# Editing a minibinder against the SPP1 head-tail adaptor

The surface this binder covers lies mainly on neighbouring loops of the bacteriophage SPP1 head-tail adaptor. They are rich in glycine, threonine and other small residues, which leave the backbone within reach of a partner. The 91-residue minibinder lays its strands and a loop across them.

Target sequence: MAVSQSATITAANTFTTPIQIIGWYNVSISRPSGVVGTLGGTTATVQRSFDNGVTWLDLKQWIVTAEEYGFEPEGSLIRVGVKTAQYVLSVNVRIGHEGGMTK

Starting binder sequence: DNYEIIKIKDIEGNEIDLKFVDGLAVVEYYVDGDLVNVVYFEDLGKPYLYVAVANAKDDLLAKKLIELKSKDPEEIGKEAVKLINEVLKQR

Predicted complex (target, then binder):
């Protein structure tokens, strides 16, 4: 059962399909080339929404590749992508639950 | 140790540090609540400079991409001042 959302971001203002998360989640930010290091000038952003996707708040941003964890204690919609002013080169993004969130 | 910083100032007097690391510099700052993103990057060995400005709702106000003739940080800084000021005026 898939508990993640991913995308190859090829344009500004583009994000993964939102996913409802409570508890731990993983974020993966990478380049399509597989190169570890810079994102080639692009900034990737994880966002949350408390109003079912009407407004989005920035949680964290990266200018380098990353494999990180986040935690949402009260639950929110989460997405990862690239904001309007911050797209330069394509990036791959993924956000997902720990596997135990099937309840 | 393996980076270079070029200090520049935009038309509104904001001081910006361009920190060059491995052919890349990325700076974000705010002007009147608008986010200014300034990027130097290299693609296929060619140097580029990109400036974009978005408001607090993430609406794009202005942007411009140019290819540079030089990878010298001091020359990049001079071109960045011109491009930032141009894009800020166009927003």
């Amino acid at each position: 059962m898939a508990v993640s959302q991913s995308a190859t971001i090829t344009a500004a203002n583009t994000f993964t399909t939102p996913i409802q998360i409570i508890g731990w989640y993983n974020v993966s930010i990478s380049r399509p080339s597989g190169v570890v290091g810079t994102l080639g000038g692009t900034t990737a952003t994880v966002q949350r929404s408390f109003d079912n996707g009407v407004t989005w708040l920035d949680l964290k941003q990266w200018i380098v590749t990353a494999e990180e964890y986040g935690f949402e204690p009260e639950g929110s919609l989460i997405r990862v992508g690239v904001k309007t002013a911050q797209y330069v080169l394509s990036v791959n993004v993924r956000i997902g639950h720990e596997g135990g969130m099937t309840k | 140790d393996n980076y270079e910083i070029i200090k520049i100032k935009d038309i509104e007097g904001n001081e910006i540090d361009l920190k060059f690391v491995d052919g890349l510099a990325v700076v974000e700052y705010y002007v009147d609540g608008d986010l200014v993103n300034v990027v130097y990057f290299e693609d296929l060995g060619k140097p580029y400079l990109y400036v974009a400005v978005a408001n607090a709702k993430d609406d794009l106000l202005a942007k411009k991409l140019i290819e540079l003739k030089s990878k010298d940080p001091e020359e990049i800084g001079k071109e960045a001042v011109k491009l930032i000021n141009e894009v800020l005026k166009q927003r």

Every structure and binding effect described here is computed, not measured.

In the starting model, binder Leu24 rests on target Thr38, and binder Glu28 hydrogen-bonds to target Thr43 and Gln86. Most other contacts fall between target Lys83 and Val88. Each candidate edits the running best binder, initially this starting design.

## Phe41 to Tyr and Leu60 to Lys

Can Phe41 to Tyr with Leu60 to Lys be regarded as beneficial for engaging the target? No, the pair is predicted to be very detrimental.

Binder Phe41 lies against target Val88, and binder Leu60 against target Thr84. Both edits add polarity, which may spoil that packing, but the candidate cannot be placed reliably and neither edit can be blamed alone. Both are dropped.

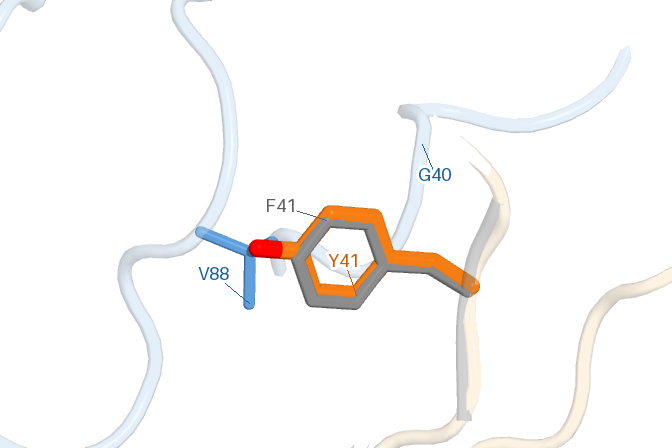
Phe41 to Tyr is overlaid on the earlier pose, with the old side chain gray, the new one orange, and target Gly40 and Val88 blue. Here and below, any dashes link polar atoms that lie close in one sampled model; the text goes by what most predictions agree on, which may be fewer bonds.

## Val39 to Tyr and Ala52 to Ser

With Val39 to Tyr and Ala52 to Ser, does the binder become less sticky toward the target? Yes, it is predicted to be far less sticky.

Binder Val39 touches target Gly41 and Val88, while binder Ala52, on the next strand, touches target Ala85. No dependable pose remains afterwards. The ring may be too bulky, or the serine too polar. Neither is kept.

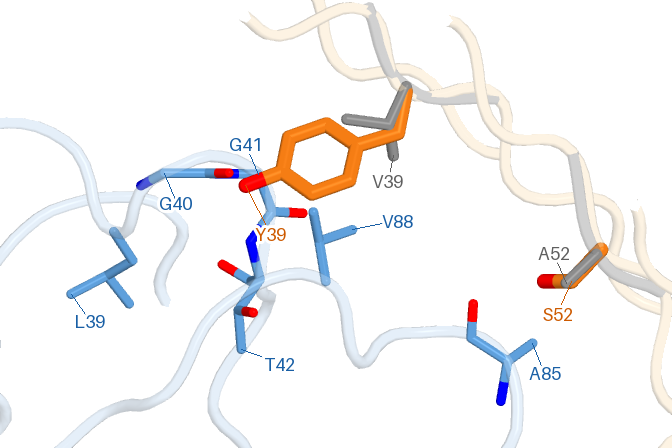
Val39 to Tyr and Ala52 to Ser are overlaid on the earlier pose near target Gly41, Ala85 and Val88.

## Ala52 to Thr

Is the Ala52 to Thr candidate predicted to bind less well than the running best? Yes, much weaker binding is predicted.

Alanine's methyl group meets target Ala85, and with threonine the model finds no convincing arrangement. A branched, polar side chain probably fits this spot poorly. The starting design stands.

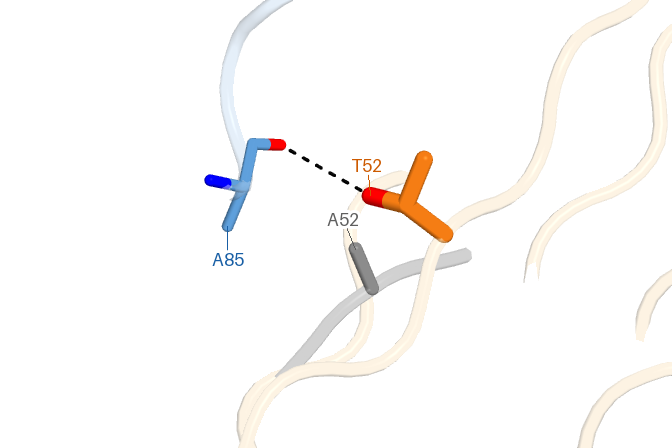
Ala52 to Thr is shown beside target Ala85.

## Asp58 to Glu

Can I order Asp58 to Glu without worrying about losing binding? Yes, going by the prediction, binding should improve.

In this binder loop, either acid touches target Lys83 and Thr84 and hydrogen-bonds with the latter, partly through backbone atoms. Glutamate reaches farther, but the unchanged contacts do not explain the gain. This candidate becomes the running best.

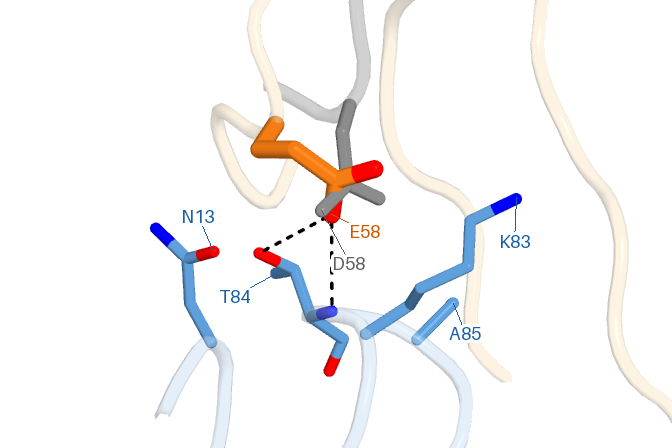
Asp58 to Glu is shown with target Asn13, Lys83, Thr84 and Ala85.

## Ala54 to Asn

Is binding lower or higher after Ala54 to Asn? It is predicted to be much lower.

Binder Ala54 shares a strand with Ala52 and sits against target Thr84. The asparagine candidate has no trustworthy pose, suggesting that room is limited here too. Alanine stays.

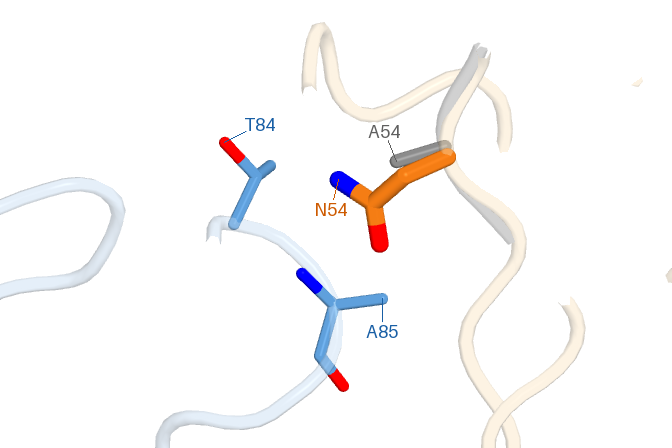
Ala54 to Asn is overlaid on the earlier pose beside target Thr84 and Ala85.

## Leu35 to Phe

Can Leu35 to Phe be regarded as beneficial for engaging the target? No, it is predicted to be inconsequential.

Binder Leu35 only grazes target Lys83, Ala85 and Gln86, whereas phenylalanine settles against the last two. Elsewhere, contacts form with target Ile63 and Gly40, while binder Val39 leaves target Val88. The added packing brings no clear advantage, so leucine stays.

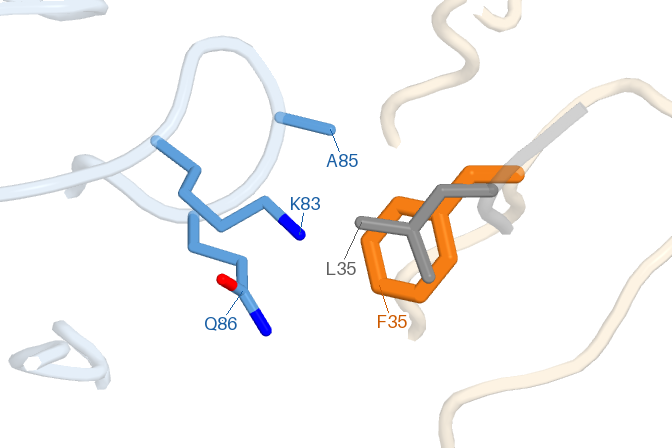
Leu35 to Phe is shown with target Lys83, Ala85 and Gln86.

## Asn37 to Thr

Does Asn37 to Thr make the binder less sticky? Yes, far less sticky in the prediction.

Binder Asn37, a strand residue, hydrogen-bonds to the backbone of target Ala85 and lies against that residue and Gln86. With threonine, the binder's placement is uncertain. The shorter side chain may fail to reach these partners, and it is discarded.

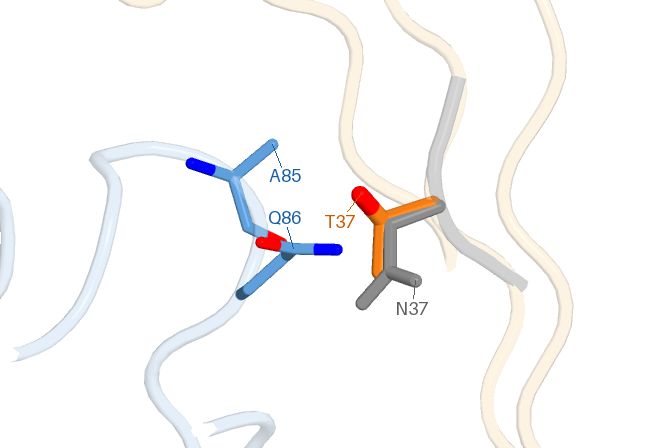
Asn37 to Thr is overlaid on the earlier pose near target Ala85 and Gln86.

## Asn37 to Tyr

Is weaker binding predicted for Asn37 to Tyr than for the running best? No, better binding is predicted.

Tyrosine gives up the backbone hydrogen bond but still covers target Ala85 and Gln86. It also reaches the other loop, bonding to the backbone of target Gly41 and Thr43 and to the Thr43 side chain, against which it rests. Bridging the loops plausibly explains the gain, although nearby packing also shifts: binder Phe41 now meets target Gly40 and Gly41, and binder Leu24 meets target Ile63. Tyr37 joins Glu58 in the running best.

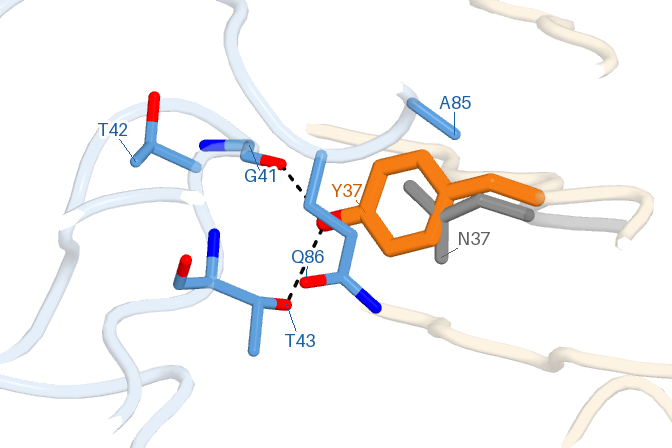
Asn37 to Tyr is shown with target Gly41, Thr43, Ala85 and Gln86.

## Glu58 to Asp

Can I order Glu58 to Asp without worrying about losing binding? Yes, binding is expected to improve.

The restored aspartate keeps packing and a hydrogen bond with target Thr84, but loses the backbone-mediated bonds and contact with target Lys83. Elsewhere, binder Asp43 gains a salt bridge to target Arg31, and binder Tyr50 bonds to the backbone of target Tyr87, while binder Tyr37 releases the backbone of target Thr43. The preferred acid apparently depends on context, which now includes Tyr37. Asp58 is carried forward.

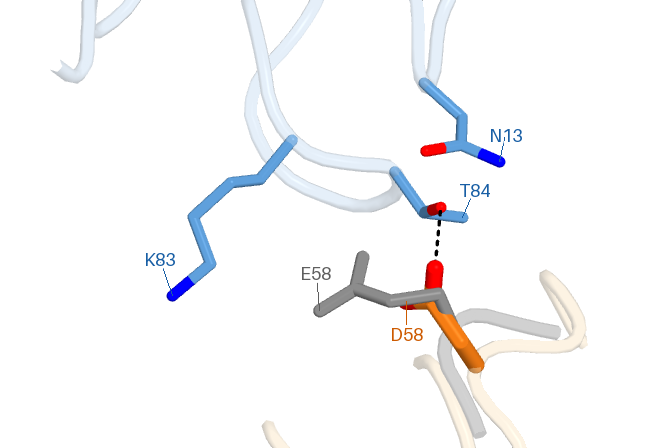
Glu58 to Asp is shown with target Asn13, Lys83 and Thr84.

## Leu24 to Phe

Is binding lower or higher after Leu24 to Phe? Lower, according to the model.

From its strand, binder Leu24 touches target Ile63, and phenylalanine adds target Thr38 and Val64. Broader contact does not explain the decline, though a rigid ring may fit less comfortably. Leucine is retained.

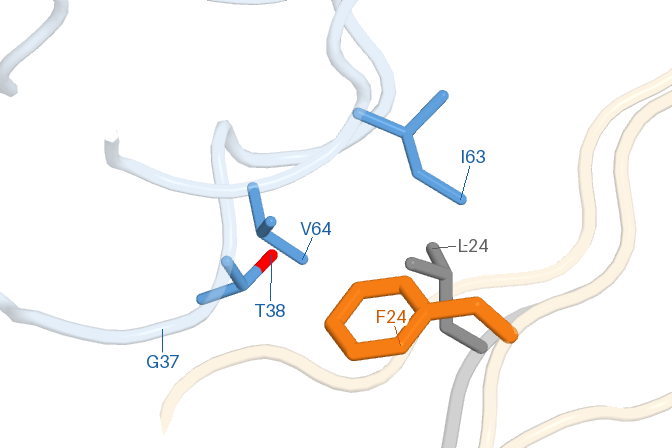
Leu24 to Phe is shown with target Thr38, Ile63 and Val64.

## Phe41 to Val

Can Phe41 to Val be regarded as beneficial? No, it is predicted to be detrimental.

The binder's ring spans target Gly40, Gly41 and Val88, whereas valine merely brushes Gly40. Contacts with target Ile63 and the salt bridge to target Arg31 also disappear, despite some gains elsewhere. Valine seems too short to cover the glycines, so Phe41 stays.

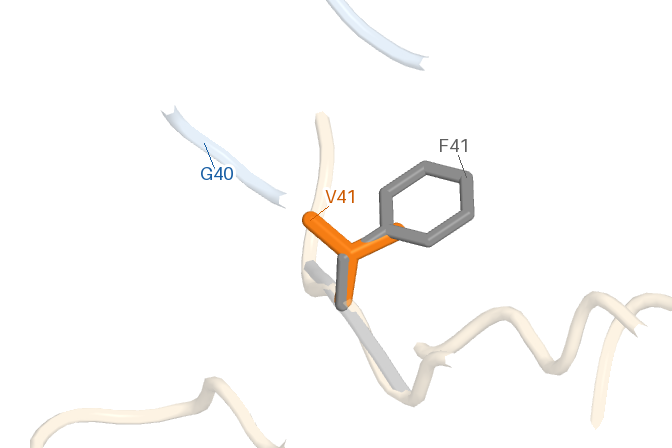
Phe41 to Val is shown near target Gly40, with the old binder overlaid on the new pose.

## Val39 to Ser and Tyr50 to Asn

With Val39 to Ser and Tyr50 to Asn, does the binder become less sticky? No, it is predicted to become stickier.

Serine keeps valine's contact with target Gly41 and adds a hydrogen bond to its backbone. Asparagine still touches target Val88 but loses tyrosine's bond to the backbone of target Tyr87, which binder Lys63 now engages. Binder Tyr37 regains the backbone of target Thr43. Better pairing with exposed backbone may be the reason, though neither edit can be credited alone. Both enter the running best.

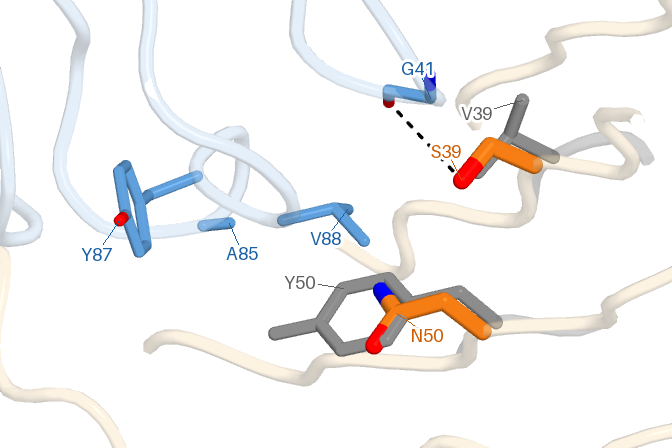
Val39 to Ser and Tyr50 to Asn are shown with target Gly41, Ala85, Tyr87 and Val88.

## Leu24 to Val and Tyr37 to Asn

Is the candidate with Leu24 to Val and Tyr37 to Asn expected to bind less well than the running best? Yes, much weaker binding is predicted.

Valine only skims target Ile63, where leucine rests securely. Asparagine touches just target Ala85, without tyrosine's hydrogen bonds to target Gly41 and Thr43. Either loss of reach could contribute, and both edits are dropped.

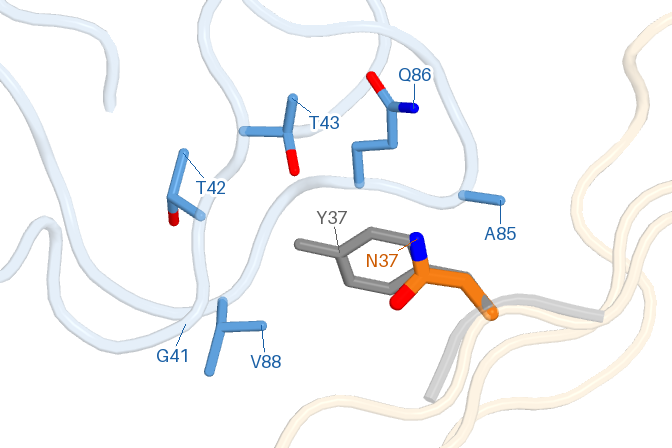
Tyr37 to Asn is shown with target Gly41, Thr43, Ala85 and Gln86.

## Phe41 to Ile

Can I order Phe41 to Ile without worrying about losing binding? No, predicted binding drops sharply.

Isoleucine keeps target Gly40 and Leu89 but misses target Gly41 and Val88, all of which the ring now covers. Binder Ser39 loses its hydrogen bond, and binder Asp43 its salt bridge. Hydrophobicity alone appears insufficient, and phenylalanine remains.

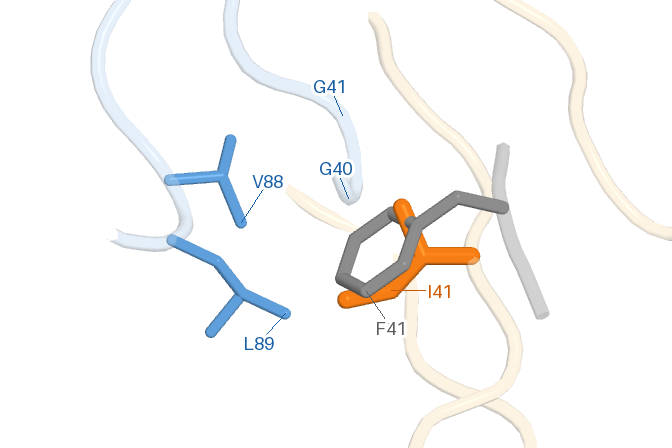
Phe41 to Ile is shown with target Gly40, Gly41, Val88 and Leu89.

## Tyr37 to Leu

Is binding lower or higher after Tyr37 to Leu? It is computed to be far lower.

Leucine preserves packing with target Ala85 and Gln86 but has no hydroxyl for target Gly41 and Thr43. Binder Ser39 also parts from target Gly41. This supports the inference that the bridge between the loops matters. Tyrosine stays.

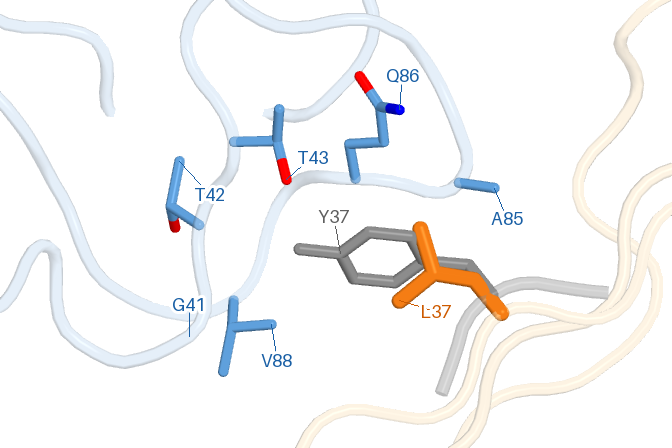
Tyr37 to Leu is shown with target Gly41, Thr43, Ala85 and Gln86.

## Leu24 to Gly and Phe41 to Met

Can Leu24 to Gly with Phe41 to Met be regarded as beneficial? No, the pair is predicted to be strongly detrimental.

Glycine gives up target Ile63 and may loosen the binder's strand. Methionine keeps the ring's partners except target Leu89, yet the binder's Ser39 hydrogen bond and Asp43 salt bridge vanish. The edits' effects cannot be separated, and neither is kept.

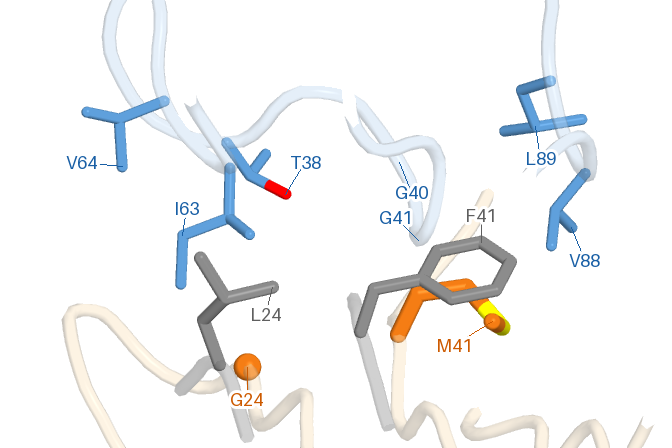
Leu24 to Gly and Phe41 to Met are shown with target Gly40, Gly41, Ile63, Val88 and Leu89.

## Lys63 to Arg

Does Lys63 to Arg make the binder less sticky? No, it is predicted to be about equally sticky.

Binder Lys63 reaches from its strand to hydrogen-bond with the backbone of target Tyr87, while arginine only brushes that residue and target Val88. The salt bridge to target Arg31 also goes, suggesting that neither interaction is essential. Lysine stays.

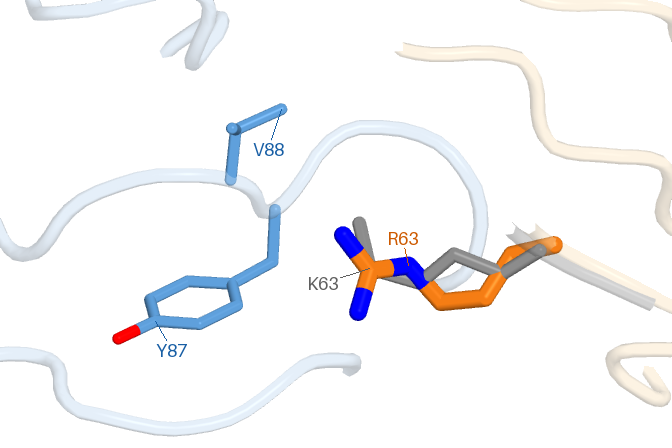
Lys63 to Arg is shown with target Tyr87 and Val88.

## The overall best and what the target wants

The overall best carries Asn37 to Tyr, Val39 to Ser and Tyr50 to Asn. It is predicted to bind far better than the start, with a confidently modelled interface.

Final binder sequence: DNYEIIKIKDIEGNEIDLKFVDGLAVVEYYVDGDLVYVSYFEDLGKPYLNVAVANAKDDLLAKKLIELKSKDPEEIGKEAVKLINEVLKQR

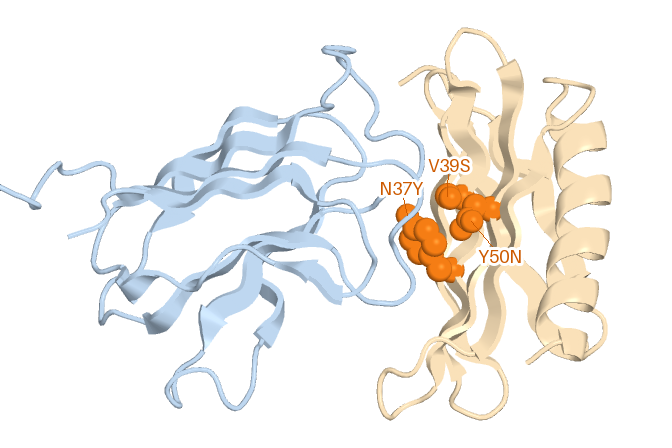
The final complex shows the target in pale blue and the binder in pale orange, with side chains that differ from the start as orange spheres.

The predictions favor aromatic side chains that span the target's loops. Binder position 37 prefers tyrosine, which covers target Ala85 and Gln86 while hydrogen-bonding to target Gly41 and Thr43. Binder position 41 prefers phenylalanine, spread over target Gly40, Gly41, Val88 and Leu89.

Around these, they favor the binder's small, polar Ser39 and Asn50 as a pair, a medium-sized Leu24 against target Ile63, and alanine at binder positions 52 and 54. Aspartate suits binder position 58, beside target Thr84, once Tyr37 is present. Binder positions 35 and 63 tolerate the similar residues tried.

They disfavor larger polar residues in place of those alanines, a ring at binder position 24, and non-aromatic replacements for the binder's Tyr37 or Phe41.